# Shaping a minibinder for a Marinilabiliales cyclic nucleotide-binding protein

The starting design is a 63-residue minibinder with three helices, set against a largely helical surface of its target, a cyclic nucleotide-binding domain-containing protein from Marinilabiliales. All structures and binding effects described here are computed, not measured.

Target sequence: MDKLIAYIESIVLLTQEEKDLVSNLAEIEVYKKNDFVLEHGSRCNKIWFVKSGMLRKFHLFEGKEITSWIHIENDIVTSLSAYAQQTVSEEYIQACEDSELISITRSNSEKLAKYDSFKEFSNTLMEKEFVNIDIHTKMLNQLEAKGKFEYLCKIAPEIIKRAKLGYIASILGITQETLSRVRK

Starting binder sequence: DEEKVATYSPEERKRIANRRKEHKEKMSIIYEYSKKQGLLSDEEIEFFESHFKKLDRYIKLLQ

On one side of the interface, the binder's first helix and the start of its second lie along the target's N-terminal stretch, from Ala6 to Lys19. Farther along the second helix, binder Ile29, Ile30 and Tyr33 meet the target helix bearing Tyr151, Lys154 and Ile155. The following loop and third helix set binder Leu39, Leu40, Phe47 and Phe48 against a patch around target Val131 and Ile135. This design is the first running best.

## Design 1: Ile29→Phe

Binder Ile29, in the second helix, rests against target Lys154. Does Ile29→Phe leave predicted binding intact?

Result: No, it impairs predicted binding, and Ile29 stays. Phenylalanine still meets Lys154, while binder Tyr8 loses contact with target Leu13. The ring finds no new partner, and its bulk may shift how the binder sits.

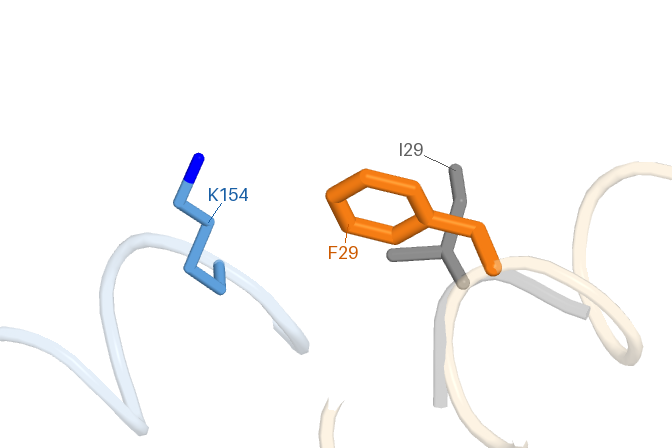
Ile29→Phe beside target Lys154, with the old side chain in gray, the new one in orange and the target in blue. The close-ups each come from a single predicted structure, whose polar contacts are dashed; a bond that most other predictions lack is treated as absent in the text.

## Design 2: Glu44→Asp

Binder Glu44, in the third helix, touches target Val131 and the like-charged Asp134, and forms a salt bridge with Lys138. In predicted binding, is Glu44→Asp an improvement or a regression over the running best?

Result: A large predicted improvement, and this becomes the running best. Aspartate stays against Val131 and Asp134 but gives up the salt bridge. Elsewhere, binder Gly38 gains a backbone hydrogen bond to target Gln142, and binder Leu39 and Arg20 reach target Leu143 and Ile11, respectively. Hydrogen bonds from binder His23 to target Lys128 and from the binder's Leu39 backbone to target Lys138 disappear. Since the charge is unchanged, the shorter side chain probably helps by letting the neighboring loop settle differently.

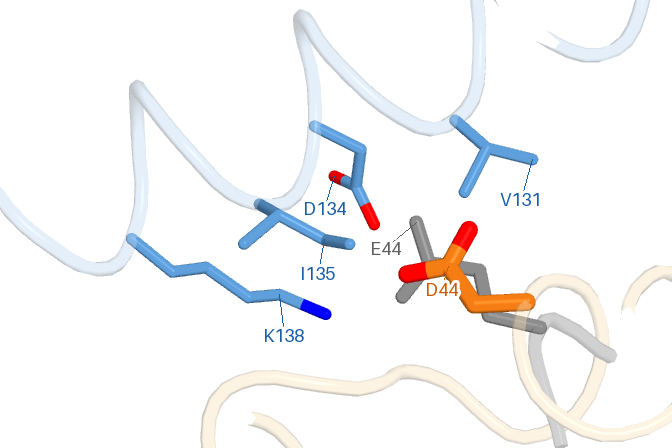
Glu44→Asp with target Val131, Asp134, Ile135 and Lys138.

## Design 3: Asp44→Trp

Binder Asp44 now sits against target Val131 and Asp134. What happens to predicted binding with Asp44→Trp?

Result: Predicted binding decreases sharply, so Asp44 is kept. Tryptophan retains both neighbors, reaches target Phe130 and hydrogen-bonds to Asp134. Added contacts and the removal of a like charge do not rescue it, which suggests that this spot suits a short side chain.

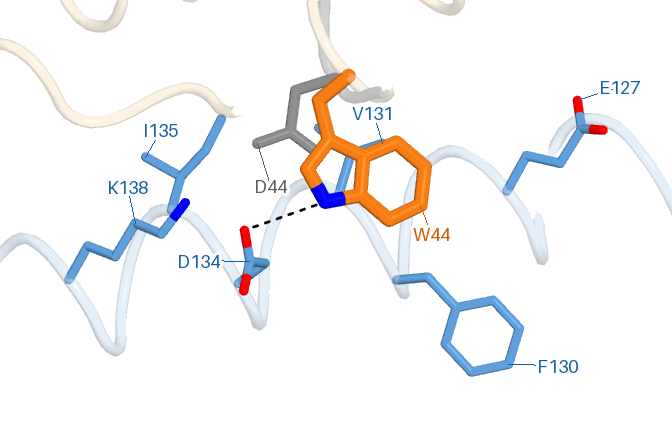
Asp44→Trp among target Phe130, Val131, Asp134 and Lys138.

## Design 4: Leu39→Ile

Binder Leu39, in the loop between the second and third helices, nestles among target Ile135, Lys138, Met139, Leu143 and Tyr151. Does Leu39→Ile leave modelled binding intact?

Result: No, it severely impairs modelled binding, and Leu39 stays. Isoleucine touches the same residues, but binder Gly38 loses its hydrogen bond to target Gln142. Binder Ser34 also parts from target Ile135, and binder Asp1 from target Leu13. Isoleucine branches closer to the backbone than leucine, which may distort the loop's fit.

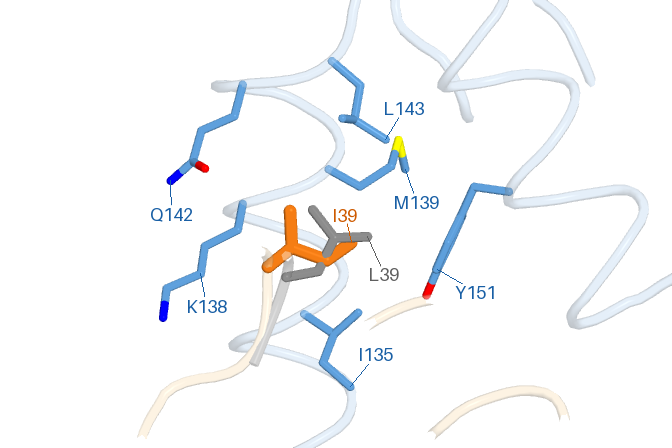
Leu39→Ile surrounded by target Ile135, Lys138, Met139, Gln142, Leu143 and Tyr151.

## Design 5: Asp44→Ser

Binder Asp44 touches target Val131 and holds its negative charge near target Asp134. Is Asp44→Ser a predicted improvement or a regression in binding?

Result: Neither; it is predicted to perform on par, and Asp44 remains. Serine keeps the Val131 contact and hydrogen-bonds to Asp134, as binder Ser41 now does too. Binder Arg20 trades packing against target Ile11 for Leu13. With serine and aspartate both ahead of glutamate and tryptophan, small size seems to matter more here than charge.

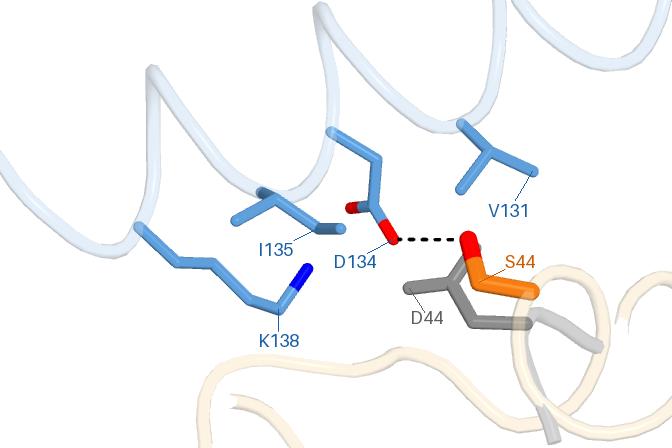
Asp44→Ser with target Val131, Asp134, Ile135 and Lys138.

## Design 6: Tyr33→Trp

Binder Tyr33, in the second helix, lies against target Tyr151 and Lys154. If Tyr33→Trp is introduced, how does computed binding respond?

Result: Computed binding decreases, and Tyr33 is retained. Tryptophan adds a contact with target Glu150, and binder Tyr8 gains a hydrogen bond to target Glu9. However, binder Asp1, Met27 and Ile29 lose their respective contacts with target Leu13, Lys128 and Lys154. The larger ring may nudge the helix out of position.

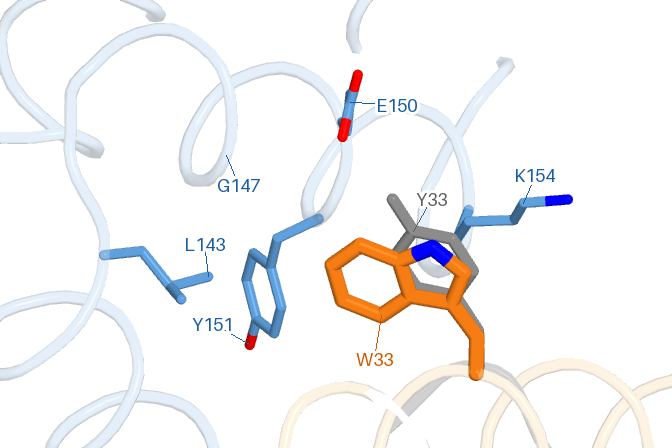
Tyr33→Trp near target Glu150, Tyr151 and Lys154.

## Design 7: Arg19→His

Binder Arg19, in the second helix, leans on target Ala6 and Ser10. Does Arg19→His leave predicted binding intact?

Result: Yes, the prediction is essentially untouched, and the running best keeps Arg19. Histidine reaches only Ala6, while binder Ser34 gains a hydrogen bond to target Tyr151. Arginine's positive charge apparently contributes little beside these small, uncharged target residues.

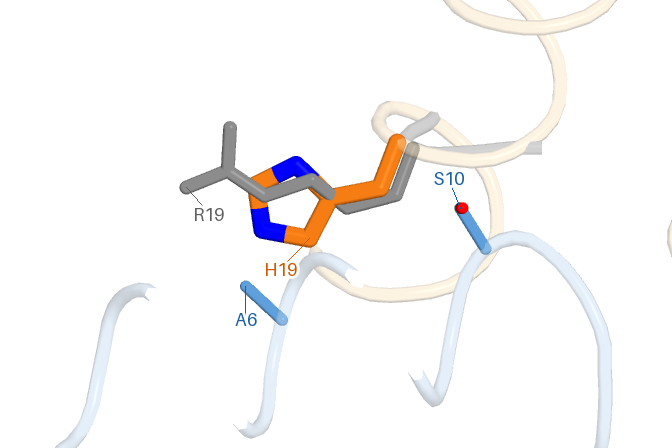
Arg19→His opposite target Ala6 and Ser10.

## Design 8: Asp1→Trp

Asp1, at the binder's N-terminal tip, touches target Leu13. For modelled binding, is Asp1→Trp an improvement or a regression over the running best?

Result: A regression in the model, so Asp1 stays. Tryptophan also touches Leu13, and binder Tyr8 gains a hydrogen bond to target Glu9. These contacts do not explain the decline.

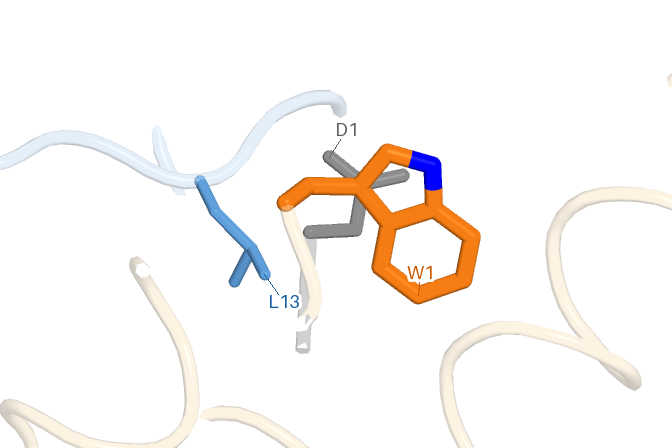
Asp1→Trp next to target Leu13.

## Design 9: Arg19→Leu

Binder Arg19 still faces target Ala6 and Ser10. What is expected to happen to binding with Arg19→Leu?

Result: Predicted binding increases, and Leu19 joins Asp44 in the running best. Leucine covers the same target residues, while binder Arg15 forms a salt bridge with target Glu9 and binder Arg20 reaches target Leu13. A compact aliphatic side chain probably fits against alanine's methyl group better than arginine or histidine does, and leucine also sits well in a helix.

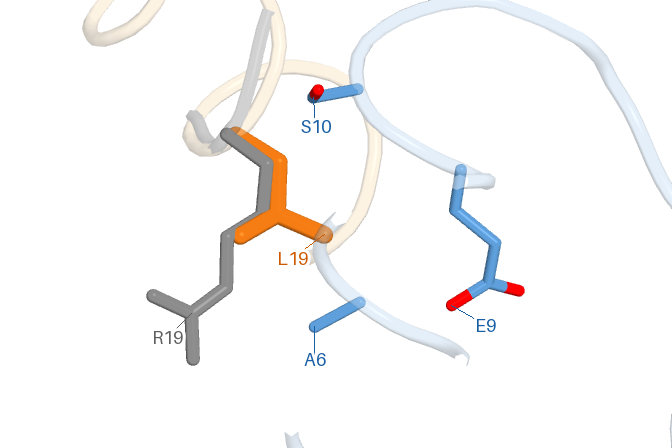
Arg19→Leu with target Ala6, Glu9 and Ser10.

## Design 10: Tyr58→Leu

Binder Tyr58, in the third helix, only grazes target Ile11 and Glu120. Does computed binding hold up under Tyr58→Leu?

Result: Yes, computed binding is essentially unchanged, and Tyr58 stays. Leucine makes no lasting contact with the target, though binder His23 now touches target Ser10. In this design, the tyrosine ring seems dispensable.

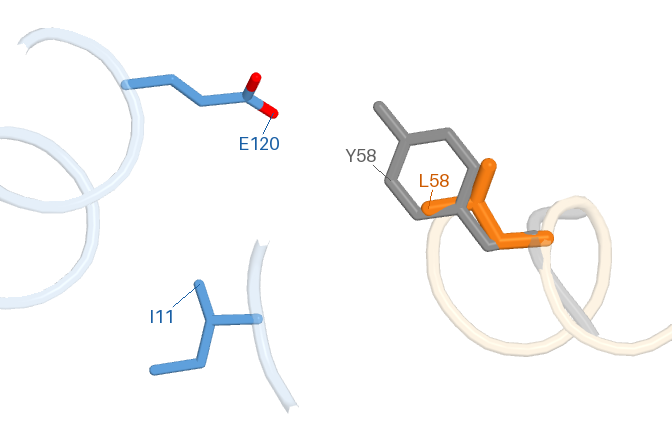
Tyr58→Leu with target Ile11 and Glu120.

## Design 11: Leu19→Phe

Binder Leu19 covers target Ala6 and Ser10. In predicted binding, does Leu19→Phe mark an improvement or a regression?

Result: A predicted regression, so Leu19 is kept. Phenylalanine meets the same residues, but binder Arg20 loses contact with target Leu13. Hydrophobicity alone appears insufficient here, and a broad, rigid ring may fit less well than leucine's branched tip.

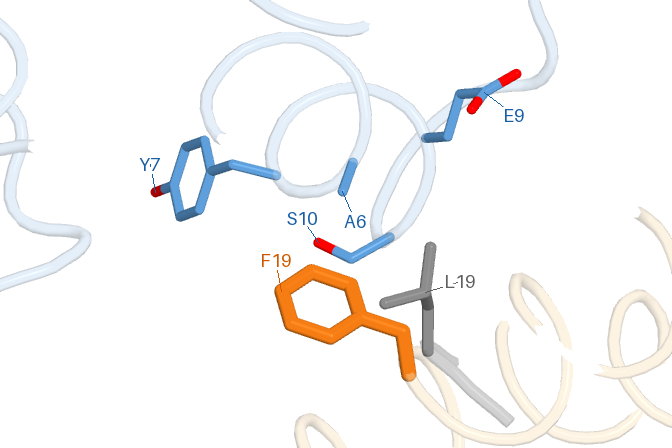
Leu19→Phe beside target Ala6, Tyr7, Glu9 and Ser10.

## Design 12: Tyr33→Val

Binder Tyr33 rests against target Tyr151 and Lys154. With Tyr33→Val in place, what happens to modelled binding?

Result: Modelled binding stays put, and Tyr33 remains. Valine keeps both contacts and adds target Ile155. Binder Ile29 parts from target Lys154, while binder His23 meets target Ser10. The position apparently needs no aromatic ring and tolerates shrinking better than growing.

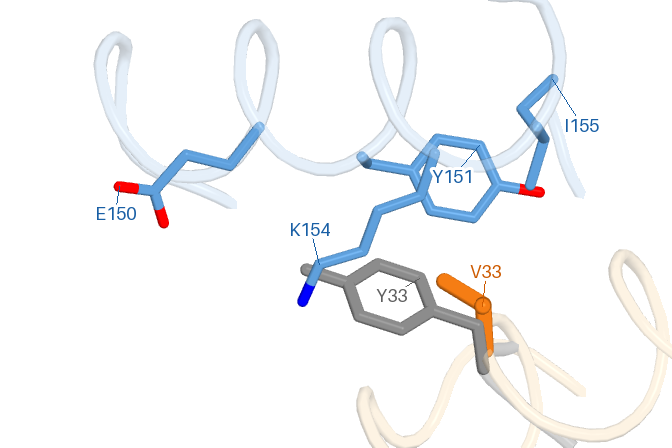
Tyr33→Val with target Glu150, Tyr151, Lys154 and Ile155.

## Design 13: Arg20→Met

Binder Arg20, in the second helix, hydrogen-bonds to the backbone of target Glu9, Ile11 and Val12, and lies along target Ser10 through Leu13. Does Arg20→Met leave predicted binding intact?

Result: Yes, and it improves predicted binding, so Met20 enters the running best. Methionine gives up those hydrogen bonds but fits against Ser10, Val12 and Leu13. Binder Lys54 now hydrogen-bonds to the backbone of target Ile11, and binder His23 touches target Ser10. A flexible nonpolar chain may suit this partly hydrophobic stretch because it avoids the cost of stripping water from a charged group.

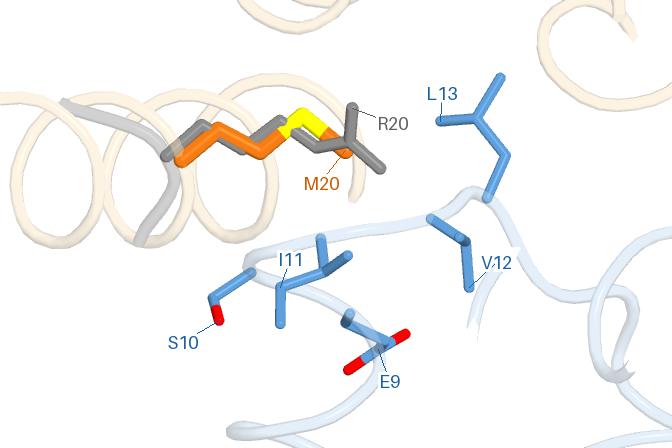
Arg20→Met along target Glu9, Ser10, Ile11, Val12 and Leu13.

## Design 14: Ser41→Ile

Binder Ser41, in the loop before the third helix, lightly brushes target Asp134 and Lys138. For computed binding, is Ser41→Ile an improvement or a regression?

Result: Neither; computed binding is on par, and Ser41 stays. Isoleucine makes the same glancing contacts, while binder Phe47 picks up target Thr124. The side chain probably sits too near the edge of the interface to matter much.

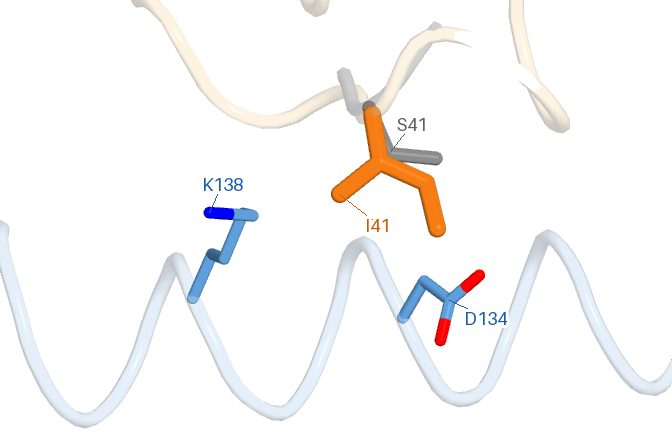
Ser41→Ile near target Asp134 and Lys138.

## Design 15: Ile29→Leu

Binder Ile29 lies against target Lys154. What does introducing Ile29→Leu do to predicted binding?

Result: Predicted binding holds steady, and Ile29 is retained. Leucine touches target Ile155 as well as Lys154. Either aliphatic shape seems acceptable here, unlike the larger phenylalanine. Leucine and isoleucine thus appear interchangeable at binder position 29, though not at 39.

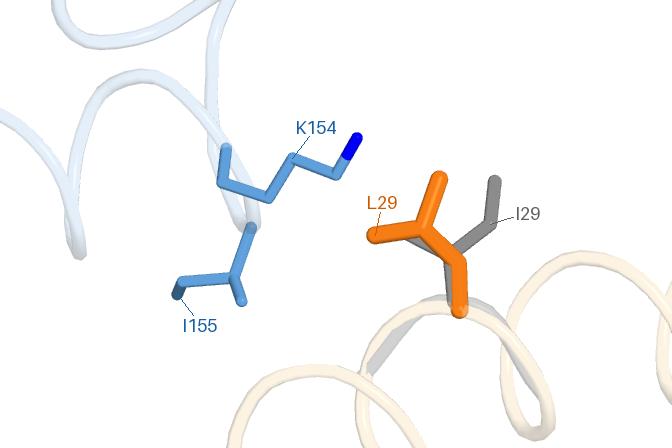
Ile29→Leu beside target Lys154 and Ile155.

## Design 16: Arg15→Lys

Binder Arg15, in the second helix, forms a salt bridge with target Glu9 and sits near the like-charged target Lys19. Does Arg15→Lys leave modelled binding intact?

Result: Yes, modelled binding is essentially untouched, and Arg15 stays. Lysine has no persistent partner on the target. Losing an attraction and a repulsion together may roughly cancel out.

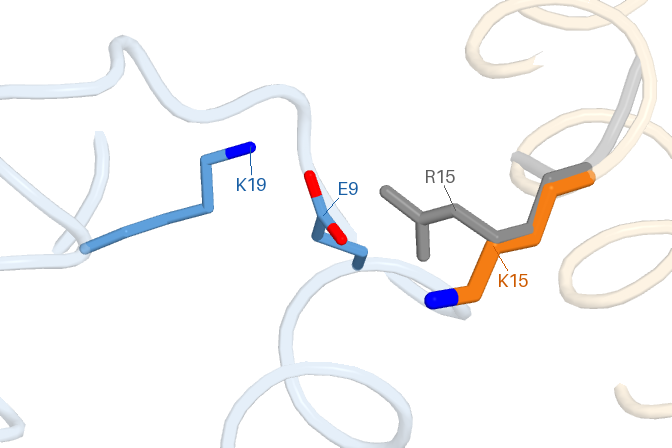
Arg15→Lys with target Glu9 and Lys19.

## What does this target want from a binder?

The best design overall carries Arg19→Leu, Arg20→Met and Glu44→Asp. It is predicted to bind far better than the starting design, and its interface is modelled with confidence.

Final binder sequence: DEEKVATYSPEERKRIANLMKEHKEKMSIIYEYSKKQGLLSDEDIEFFESHFKKLDRYIKLLQ

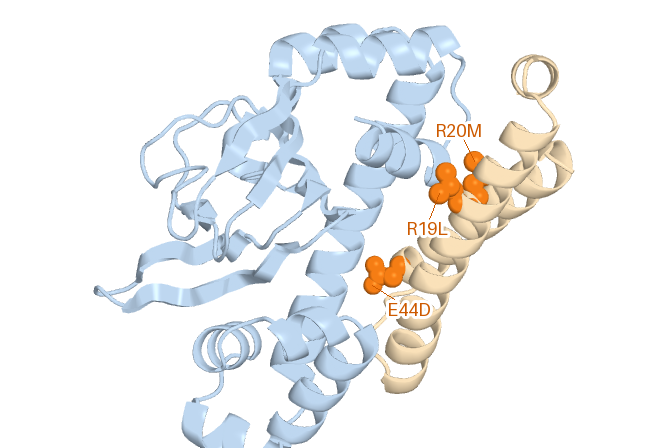
The whole final complex, with the target in pale blue, the binder in pale orange and the side chains that differ from the start as orange spheres.

The predictions favor leucine at binder position 39, set among target Ile135, Met139, Leu143 and Tyr151, and a short side chain such as aspartate or serine at 44. Binder Leu40, Phe47 and Phe48 extend this hydrophobic contact over target Val131 and Ile135, although no mutation tests them.

Along the target's N-terminal stretch, the predictions favor medium-sized nonpolar side chains, with leucine at binder position 19 and methionine at 20. Facing target Lys154, they accept isoleucine or leucine at binder position 29 and tyrosine or valine at 33. Binder positions 15, 41 and 58 each tolerate the one substitution tried.

The predictions disfavor isoleucine at binder position 39, the longer glutamate at 44, phenylalanine at 19 or 29, and tryptophan at 1, 33 or 44. On this surface, they tend to reward side chains of fitting size and shape over added bulk, even when that fit costs a salt bridge or hydrogen bonds.